# A nanobody against an EthD domain-containing protein

The target is an EthD domain-containing protein from an unclassified Arthrobacter.

Target sequence: MPTSIYFVQTNAVGGEDEEFNHWYDNVHLPEILQIPGFVAAQRFEFDAEATTAPAPDYRYVAVYEVEGSGAEAAAALRRAIPLLQMSETLDASRSLVLYKAITDRIVAP

Starting nanobody, numbered sequentially along the chain: EVQLQESGGGLVQAGGSLRLSCAASGRIYDIDYIGWFRQAPGKEREFVAEIILSSGDTYYADSVKGRFTISRDNAKNTVYLQMNSLKPEDTAVYYCAAYTIYPKFKLYWGQGTQVTVSS

Predicted structure:
Amino acid sequence: MPTSIYFVQTNAVGGEDEEFNHWYDNVHLPEILQIPGFVAAQRFEFDAEATTAPAPDYRYVAVYEVEGSGAEAAAALRRAIPLLQMSETLDASRSLVLYKAITDRIVAP
Amino acid sequence: EVQLQESGGGLVQAGGSLRLSCAASGRIYDIDYIGWFRQAPGKEREFVAEIILSSGDTYYADSVKGRFTISRDNAKNTVYLQMNSLKPEDTAVYYCAAYTIYPKFKLYWGQGTQVTVSS
């Protein structure tokens, strides 16, 4: 059970979504999951057909589950980032936020 | 727009010492971290040491802890790697990196300096 999540909001460089998603799914996620403390990941895309909400600033979200110390995981990520295979299709504007768990995982009966 | 120049590499016998320098120029006020990385022939580049420019805090790979020290000279915009008790497995090209992660990712590499440790 995770102690924290990294909540990462991103966009592709305009018109580059296919290459961006290919890189993210096949290169980026596997590399992140080798960093100490990172134990699972799932990616999401804004679902315009399922909602009347205005389009968000970021089309894509990656949720990374972290076990152990969030502070240690953040430092490990920082030191690994220069070594990652980054894509030019990742827009430079992004949000990267660590949230700690404040409940256990609660499931529907 | 950041330029990095490494120097101080060379040939040294096992047990010896070297001091590497990384001189930074350009728009350096946008940079949060400076680190040393190394790449041995046929291997992937790996983390060696890092200094956080705002706090002076330092971090080291387990393989070099106690032997290597990263430091900076604010007046010269230069970061150093003091390498003591060198071993043949420390042989590699050493690269300086300057980087920022948030809010935007920036990463600059130097050209590298060769360190060769003979037995």

All structures and binding effects described here are computed predictions, and none has been measured.

## CDR3 and the target's helical face

The first trial is Y99W, in CDR3, where the binder's tyrosine rests on the target's Pro82. With this swap, affinity is predicted to increase, and the variant becomes the incumbent. Trp99 keeps the proline contact and adds a hydrogen bond to the backbone of target Arg78, although binder Glu50 packs less against that arginine. The indole likely suits this spot because it offers both a flat face and a well-placed donor.

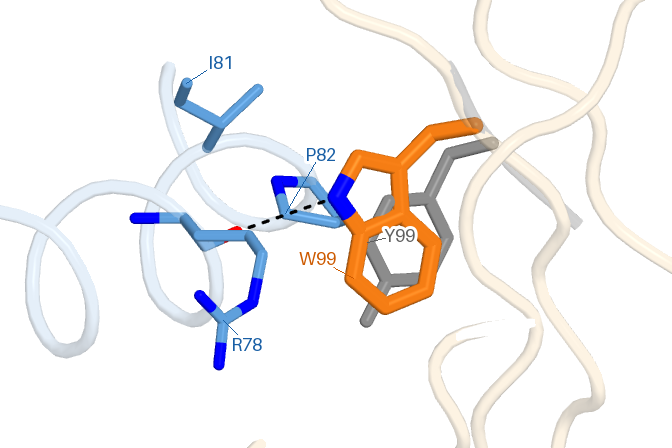
Y99W beside target Arg78, Ile81 and Pro82, with the old side chain gray, the new one orange and the target's residues blue. In every panel, a dashed line is a polar contact in that particular model; the description keeps to bonds found in a majority of the models.

Next come E50D and W99F. Glu50, in CDR2, forms a salt bridge with target Arg78 and leans on Arg79, while Trp99 holds its new hydrogen bond. Introduced into the incumbent, the pair is predicted to impair binding severely. No reliable pose emerges. Aspartate may be too short for the bridge, and phenylalanine has no side-chain donor, but the two effects cannot be separated.

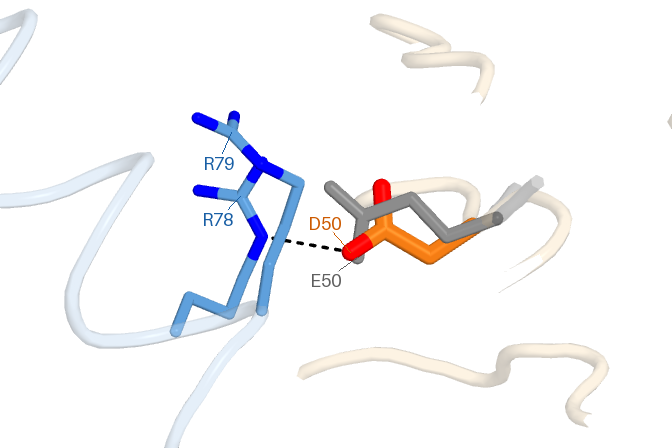
E50D with target Arg78 and Arg79.

I52T and F105G alter a CDR2 isoleucine that grazes target Arg78 and a CDR3 phenylalanine that lies against target Ile81, Met86 and Arg94. With both, the nanobody is expected to bind far less avidly. Neither new residue keeps a stable contact. Removing the ring from that largely greasy patch seems the greater loss.

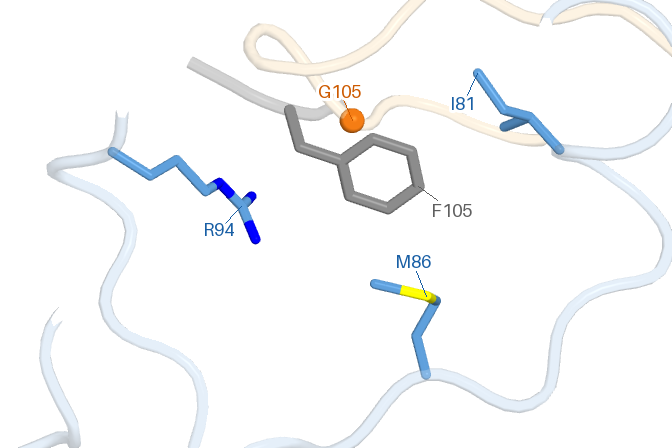
F105G with target Ile81, Met86 and Arg94.

The following trial combines Y29S, W99Y and K104T. Binder Tyr29 has no lasting target contact, Trp99 engages Arg78 and Pro82, and Lys104 just brushes target Ala92. Computed affinity falls. Ser29 stays free and Thr104 settles on Ala92, but Tyr99 lacks the hydrogen bond. Undoing the first swap is the likeliest cause.

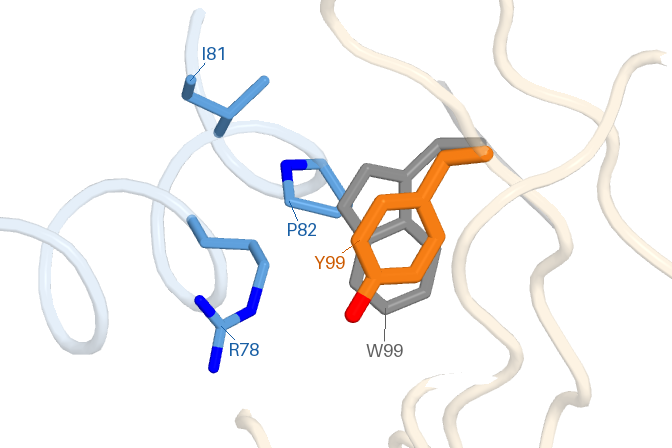
W99Y with target Arg78, Ile81 and Pro82.

I101K, P103D and L107F all fall in CDR3, where Ile101 packs against target Arg78 and Ile81, Pro103 skims Arg94, and Leu107 sits on Pro82. Together they weaken predicted binding. Phe107 still meets the proline, but Lys101 and Asp103 find no steady partner. A lysine is plausibly a poor substitute between a hydrophobic side chain and another positive charge.

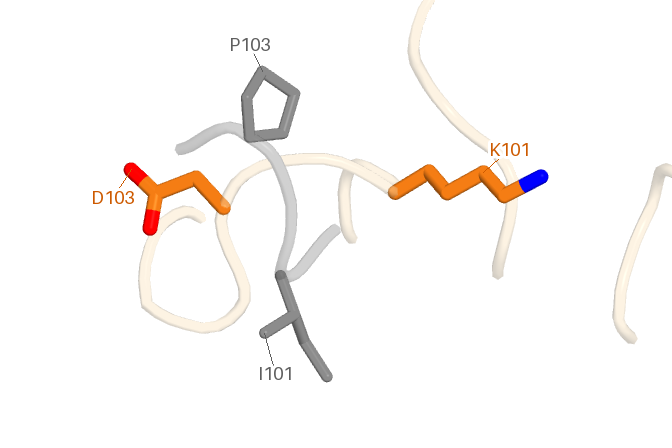
I101K and P103D, with the old binder laid onto the new pose and no target residue close enough to draw.

## Around the target's Arg78 and Arg79

Y59L changes a CDR2 tyrosine that packs against target Arg79. The resulting binder is predicted to hold the target less tightly. Leu59 still touches Arg79, while binder Glu50 shifts its packing from Arg79 to Arg78 and CDR3 gains contacts at target Ala92 and Ser93. These changes do not clearly explain the loss, though a purely aliphatic side chain may offer an arginine too little.

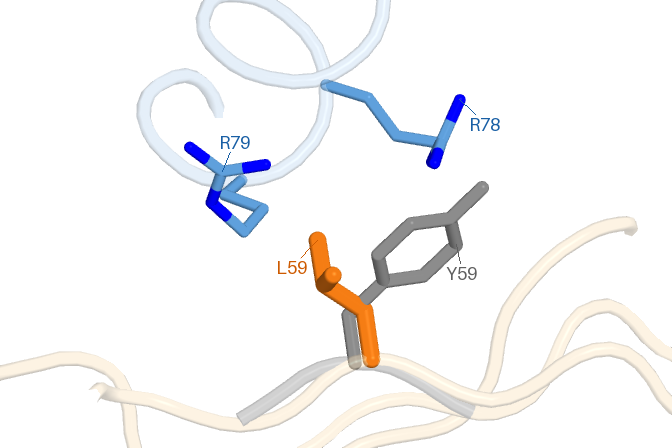
Y59L with target Arg78 and Arg79.

Y33A trims a CDR1 tyrosine that lies against target Arg78. Affinity is expected to decrease. Ala33 no longer reaches the target, and since this swap comes alone, it suggests that a ring beside the arginine is worth having.

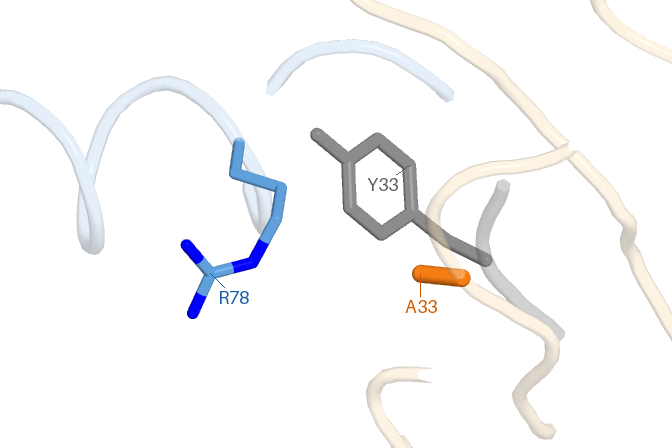
Y33A with target Arg78.

Y33F, W99F and F105I change the binder's rings at target Arg78, at Arg78 and Pro82, and at the Ile81, Met86 and Arg94 patch, respectively. In the incumbent, they are expected to damage binding badly. The model cannot place this variant with confidence, so there are no contacts to read. Losing the donor at 99 and the ring at 105 are both plausible causes.

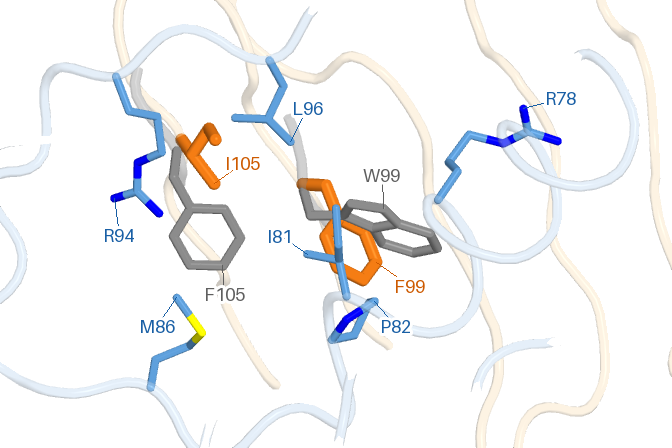
F105I and W99F, laid onto the earlier design's pose, with target Arg78, Ile81, Pro82, Met86, Arg94 and Leu96.

W99Y returns, now with K104R, replacing the tryptophan at target Arg78 and Pro82 and the lysine that brushes Ala92. The nanobody is predicted to bind less avidly. Arg104 packs on target Ala92 and Ser93, yet Tyr99 again makes no bond to the Arg78 backbone. Extra packing at 104 apparently cannot make up for the tryptophan.

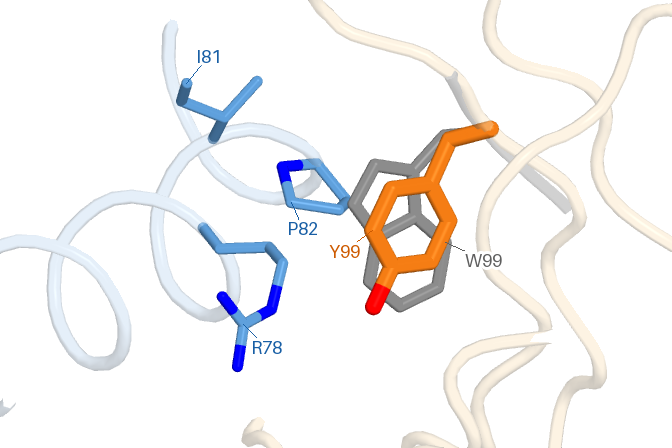
W99Y, from the variant also carrying K104R, with target Arg78, Ile81 and Pro82.

## The target's loop and strand, and the binder's periphery

P103R, K104V and F105Y rewrite a CDR3 stretch that lightly touches target Arg94 and Ala92 and covers the patch around Met86. Modelled affinity rises, and all three swaps enter the incumbent. Val104 packs on Ala92, and Tyr105 keeps the old ring's contacts. Main-chain hydrogen bonds now join binder Arg103 to target Arg94, Tyr105 to Ala92, and Tyr102 to Leu96, while the backbone of Ile101 also bonds to Arg94.

Proline has no amide hydrogen and restricts the chain, so replacing it may let CDR3 pair with the target like an added strand. No variant isolates that swap, however.

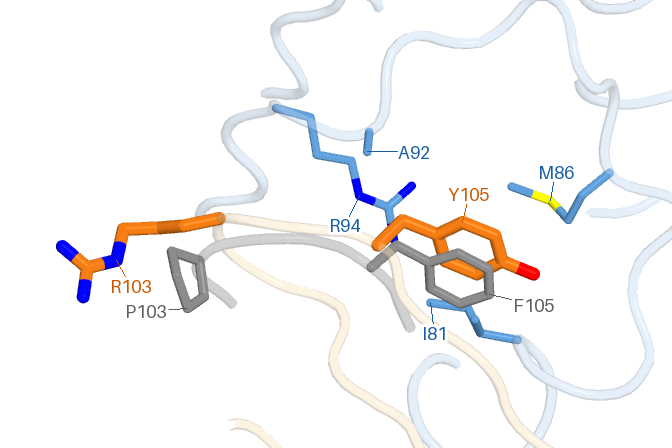
F105Y and P103R with target Ile81, Met86, Ala92 and Arg94.

D30S changes a CDR1 aspartate with no consistent target contact. The swap leaves predicted binding about the same and is not kept. Ser30 also stays clear of the target, which probably explains the indifference.

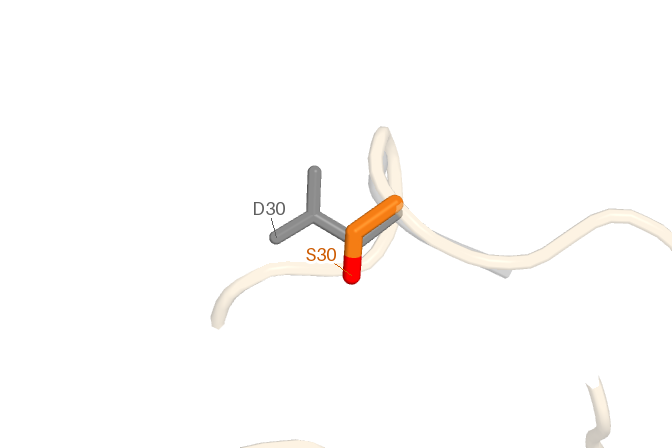
D30S, with no target residue close enough to draw.

I101Q and Y105M replace the binder's isoleucine against target Arg78 and Ile81 and its tyrosine against Ile81, Met86 and Arg94. The variant is expected to bind much more weakly. Gln101 preserves the old contacts, while Met105 trades Ile81 for target Leu90, and the bond between binder Tyr102 and target Leu96 disappears. A polar group at 101 or a flexible chain at 105 may support the backbone pairing less well.

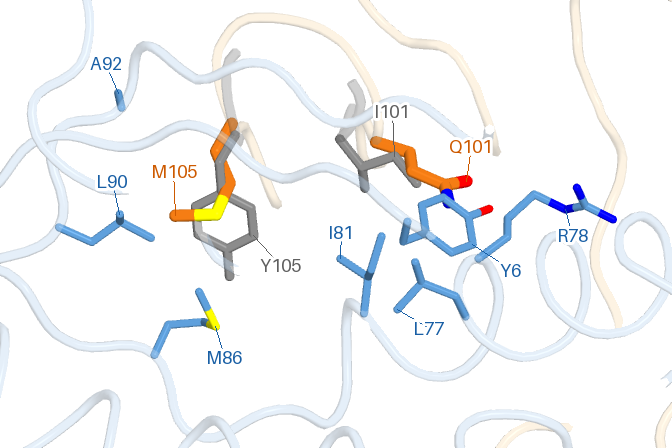
Y105M and I101Q with target Tyr6, Leu77, Arg78, Ile81, Met86, Leu90 and Ala92.

E50A and Y102Q involve the glutamate bridging to target Arg78 and the tyrosine that packs on, and pairs its backbone with, target Leu96. Predicted affinity drops sharply. No dependable pose is found. Alanine cannot form the salt bridge and glutamine offers leucine less hydrophobic surface, so either could be responsible.

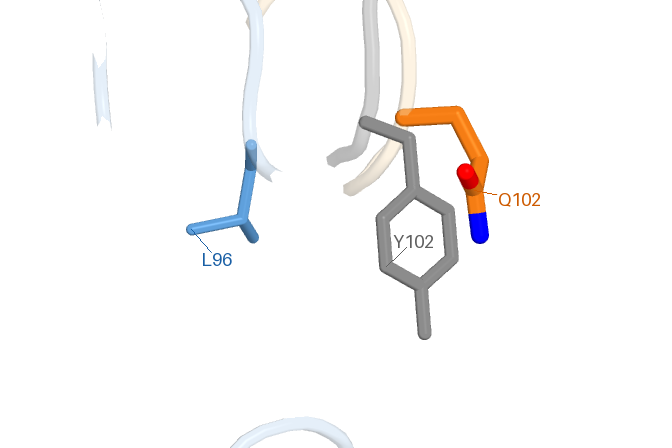
Y102Q with target Leu96.

I31V in CDR1 and K106A in CDR3 alter residues that have no steady hold on the target. Added to the incumbent, they improve predicted binding, and both are carried forward. Neither new residue engages the target, so the contacts do not explain the gain. An effect on loop shape, or one less positive charge near an arginine-rich surface, is only a guess.

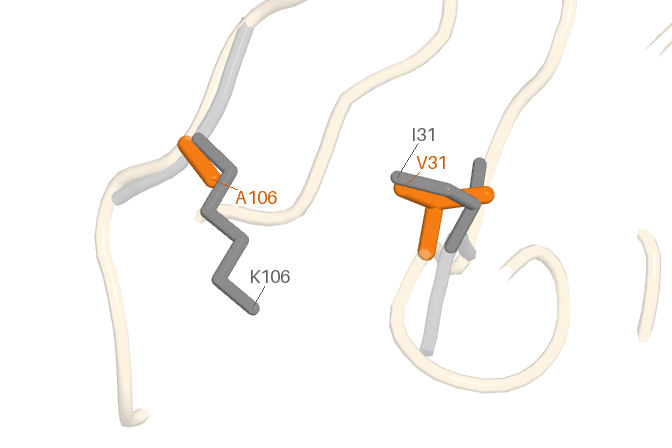
I31V and K106A, with no target residue close enough to draw.

## Arg79 and the patch around Met86

Y59L is now paired with Y105N. Binder Tyr59 rests on target Arg79, and Tyr105 at this point covers Ile81, Met86, Leu90 and Arg94. With these swaps, the nanobody is predicted to bind far less tightly. Leu59 only skims Ala75, Arg78 and Arg79. Asn105 keeps the main-chain bond to Ala92 and hydrogen-bonds to Arg94, but leaves the hydrophobic residues, and the Tyr102 bond to target Leu96 is lost. A small polar residue probably cannot replace the ring, and Y59L was already unfavorable alone.

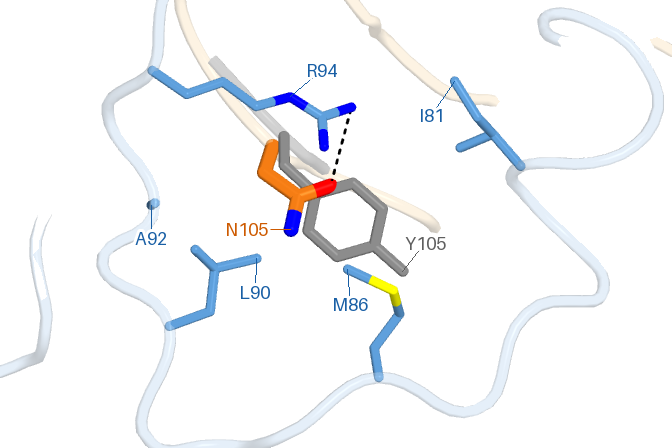
Y105N with target Ile81, Met86, Leu90, Ala92 and Arg94.

Y33F and Y59D change the binder tyrosines that lie against target Arg78 and Arg79, respectively. Affinity is expected to increase, and both swaps join the incumbent. Phe33 still packs on Arg78, suggesting that the hydroxyl is dispensable, while Asp59 forms a salt bridge with Arg79. That charge pairing, which leucine could not offer, is the likelier source of the gain, though it is not tested alone.

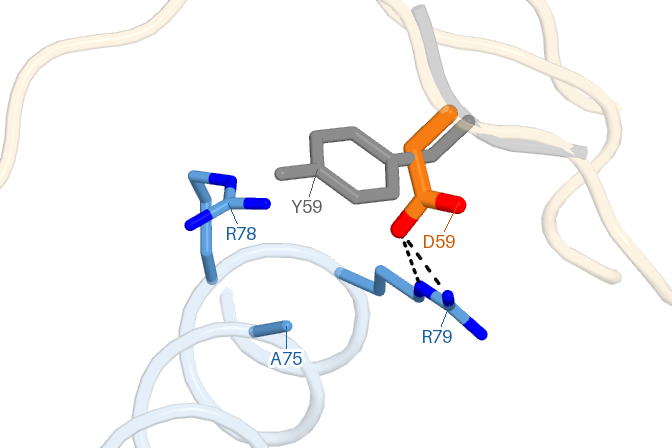
Y59D with target Ala75, Arg78 and Arg79.

D59W, Y105M and L107Y replace the aspartate paired with target Arg79, the tyrosine on the Met86 patch and the leucine on Pro82. In the incumbent, they greatly impair predicted binding. Trp59 touches target Ala75 instead of Arg79, Met105 loses Leu90, and Tyr107 reaches Met86 as well as Pro82. That added packing presumably does not repay the loss of the salt bridge and the ring at 105.

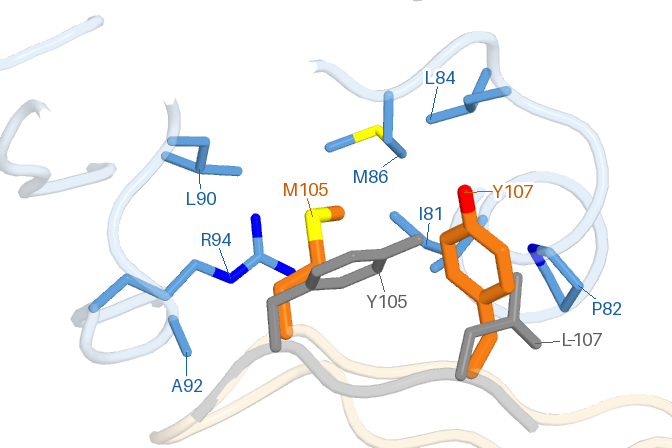
Y105M and L107Y with target Ile81, Pro82, Leu84, Met86, Leu90, Ala92 and Arg94.

## What the target wants

The best design carries I31V, Y33F, Y59D, Y99W, P103R, K104V, F105Y and K106A. It is predicted to bind far better than the starting nanobody, with a confidently modelled interface.

Final sequence: EVQLQESGGGLVQAGGSLRLSCAASGRIYDVDFIGWFRQAPGKEREFVAEIILSSGDTDYADSVKGRFTISRDNAKNTVYLQMNSLKPEDTAVYYCAAWTIYRVYALYWGQGTQVTVSS

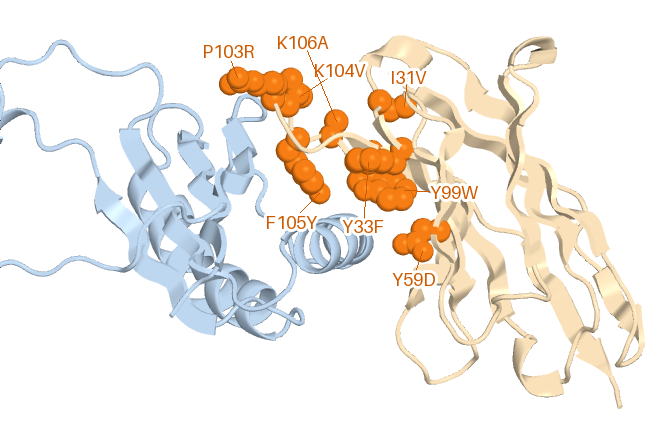
The whole final complex, with the target pale blue, the binder pale orange and side chains that differ from the start as orange spheres.

At the target's helical arginines, the predictions favor acids and rings: binder Glu50 and an aromatic at 33 for Arg78, and Asp59 for Arg79. They favor tryptophan at 99, which covers target Pro82 and bonds to the Arg78 backbone. Binder Phe37, Arg45, Phe47 and Trp109 supply framework packing against Arg79, Pro82 and Leu83, but were never varied.

Along the target's loop and strand, they favor a CDR3 that pairs its backbone with Ala92, Arg94 and Leu96, here with arginine in place of proline at 103 and valine at 104. Hydrophobic side chains complete the fit: Ile101 on target Ile81, Tyr102 on Leu96, Leu107 on Pro82, and an aromatic at 105 over Ile81, Met86 and Leu90.

They disfavor alanine at 33, leucine at 59 and smaller rings at 99. Shortening Glu50, putting polar residues at 101 or 102, and removing the ring at 105 also look best avoided, although each was tried only alongside other swaps.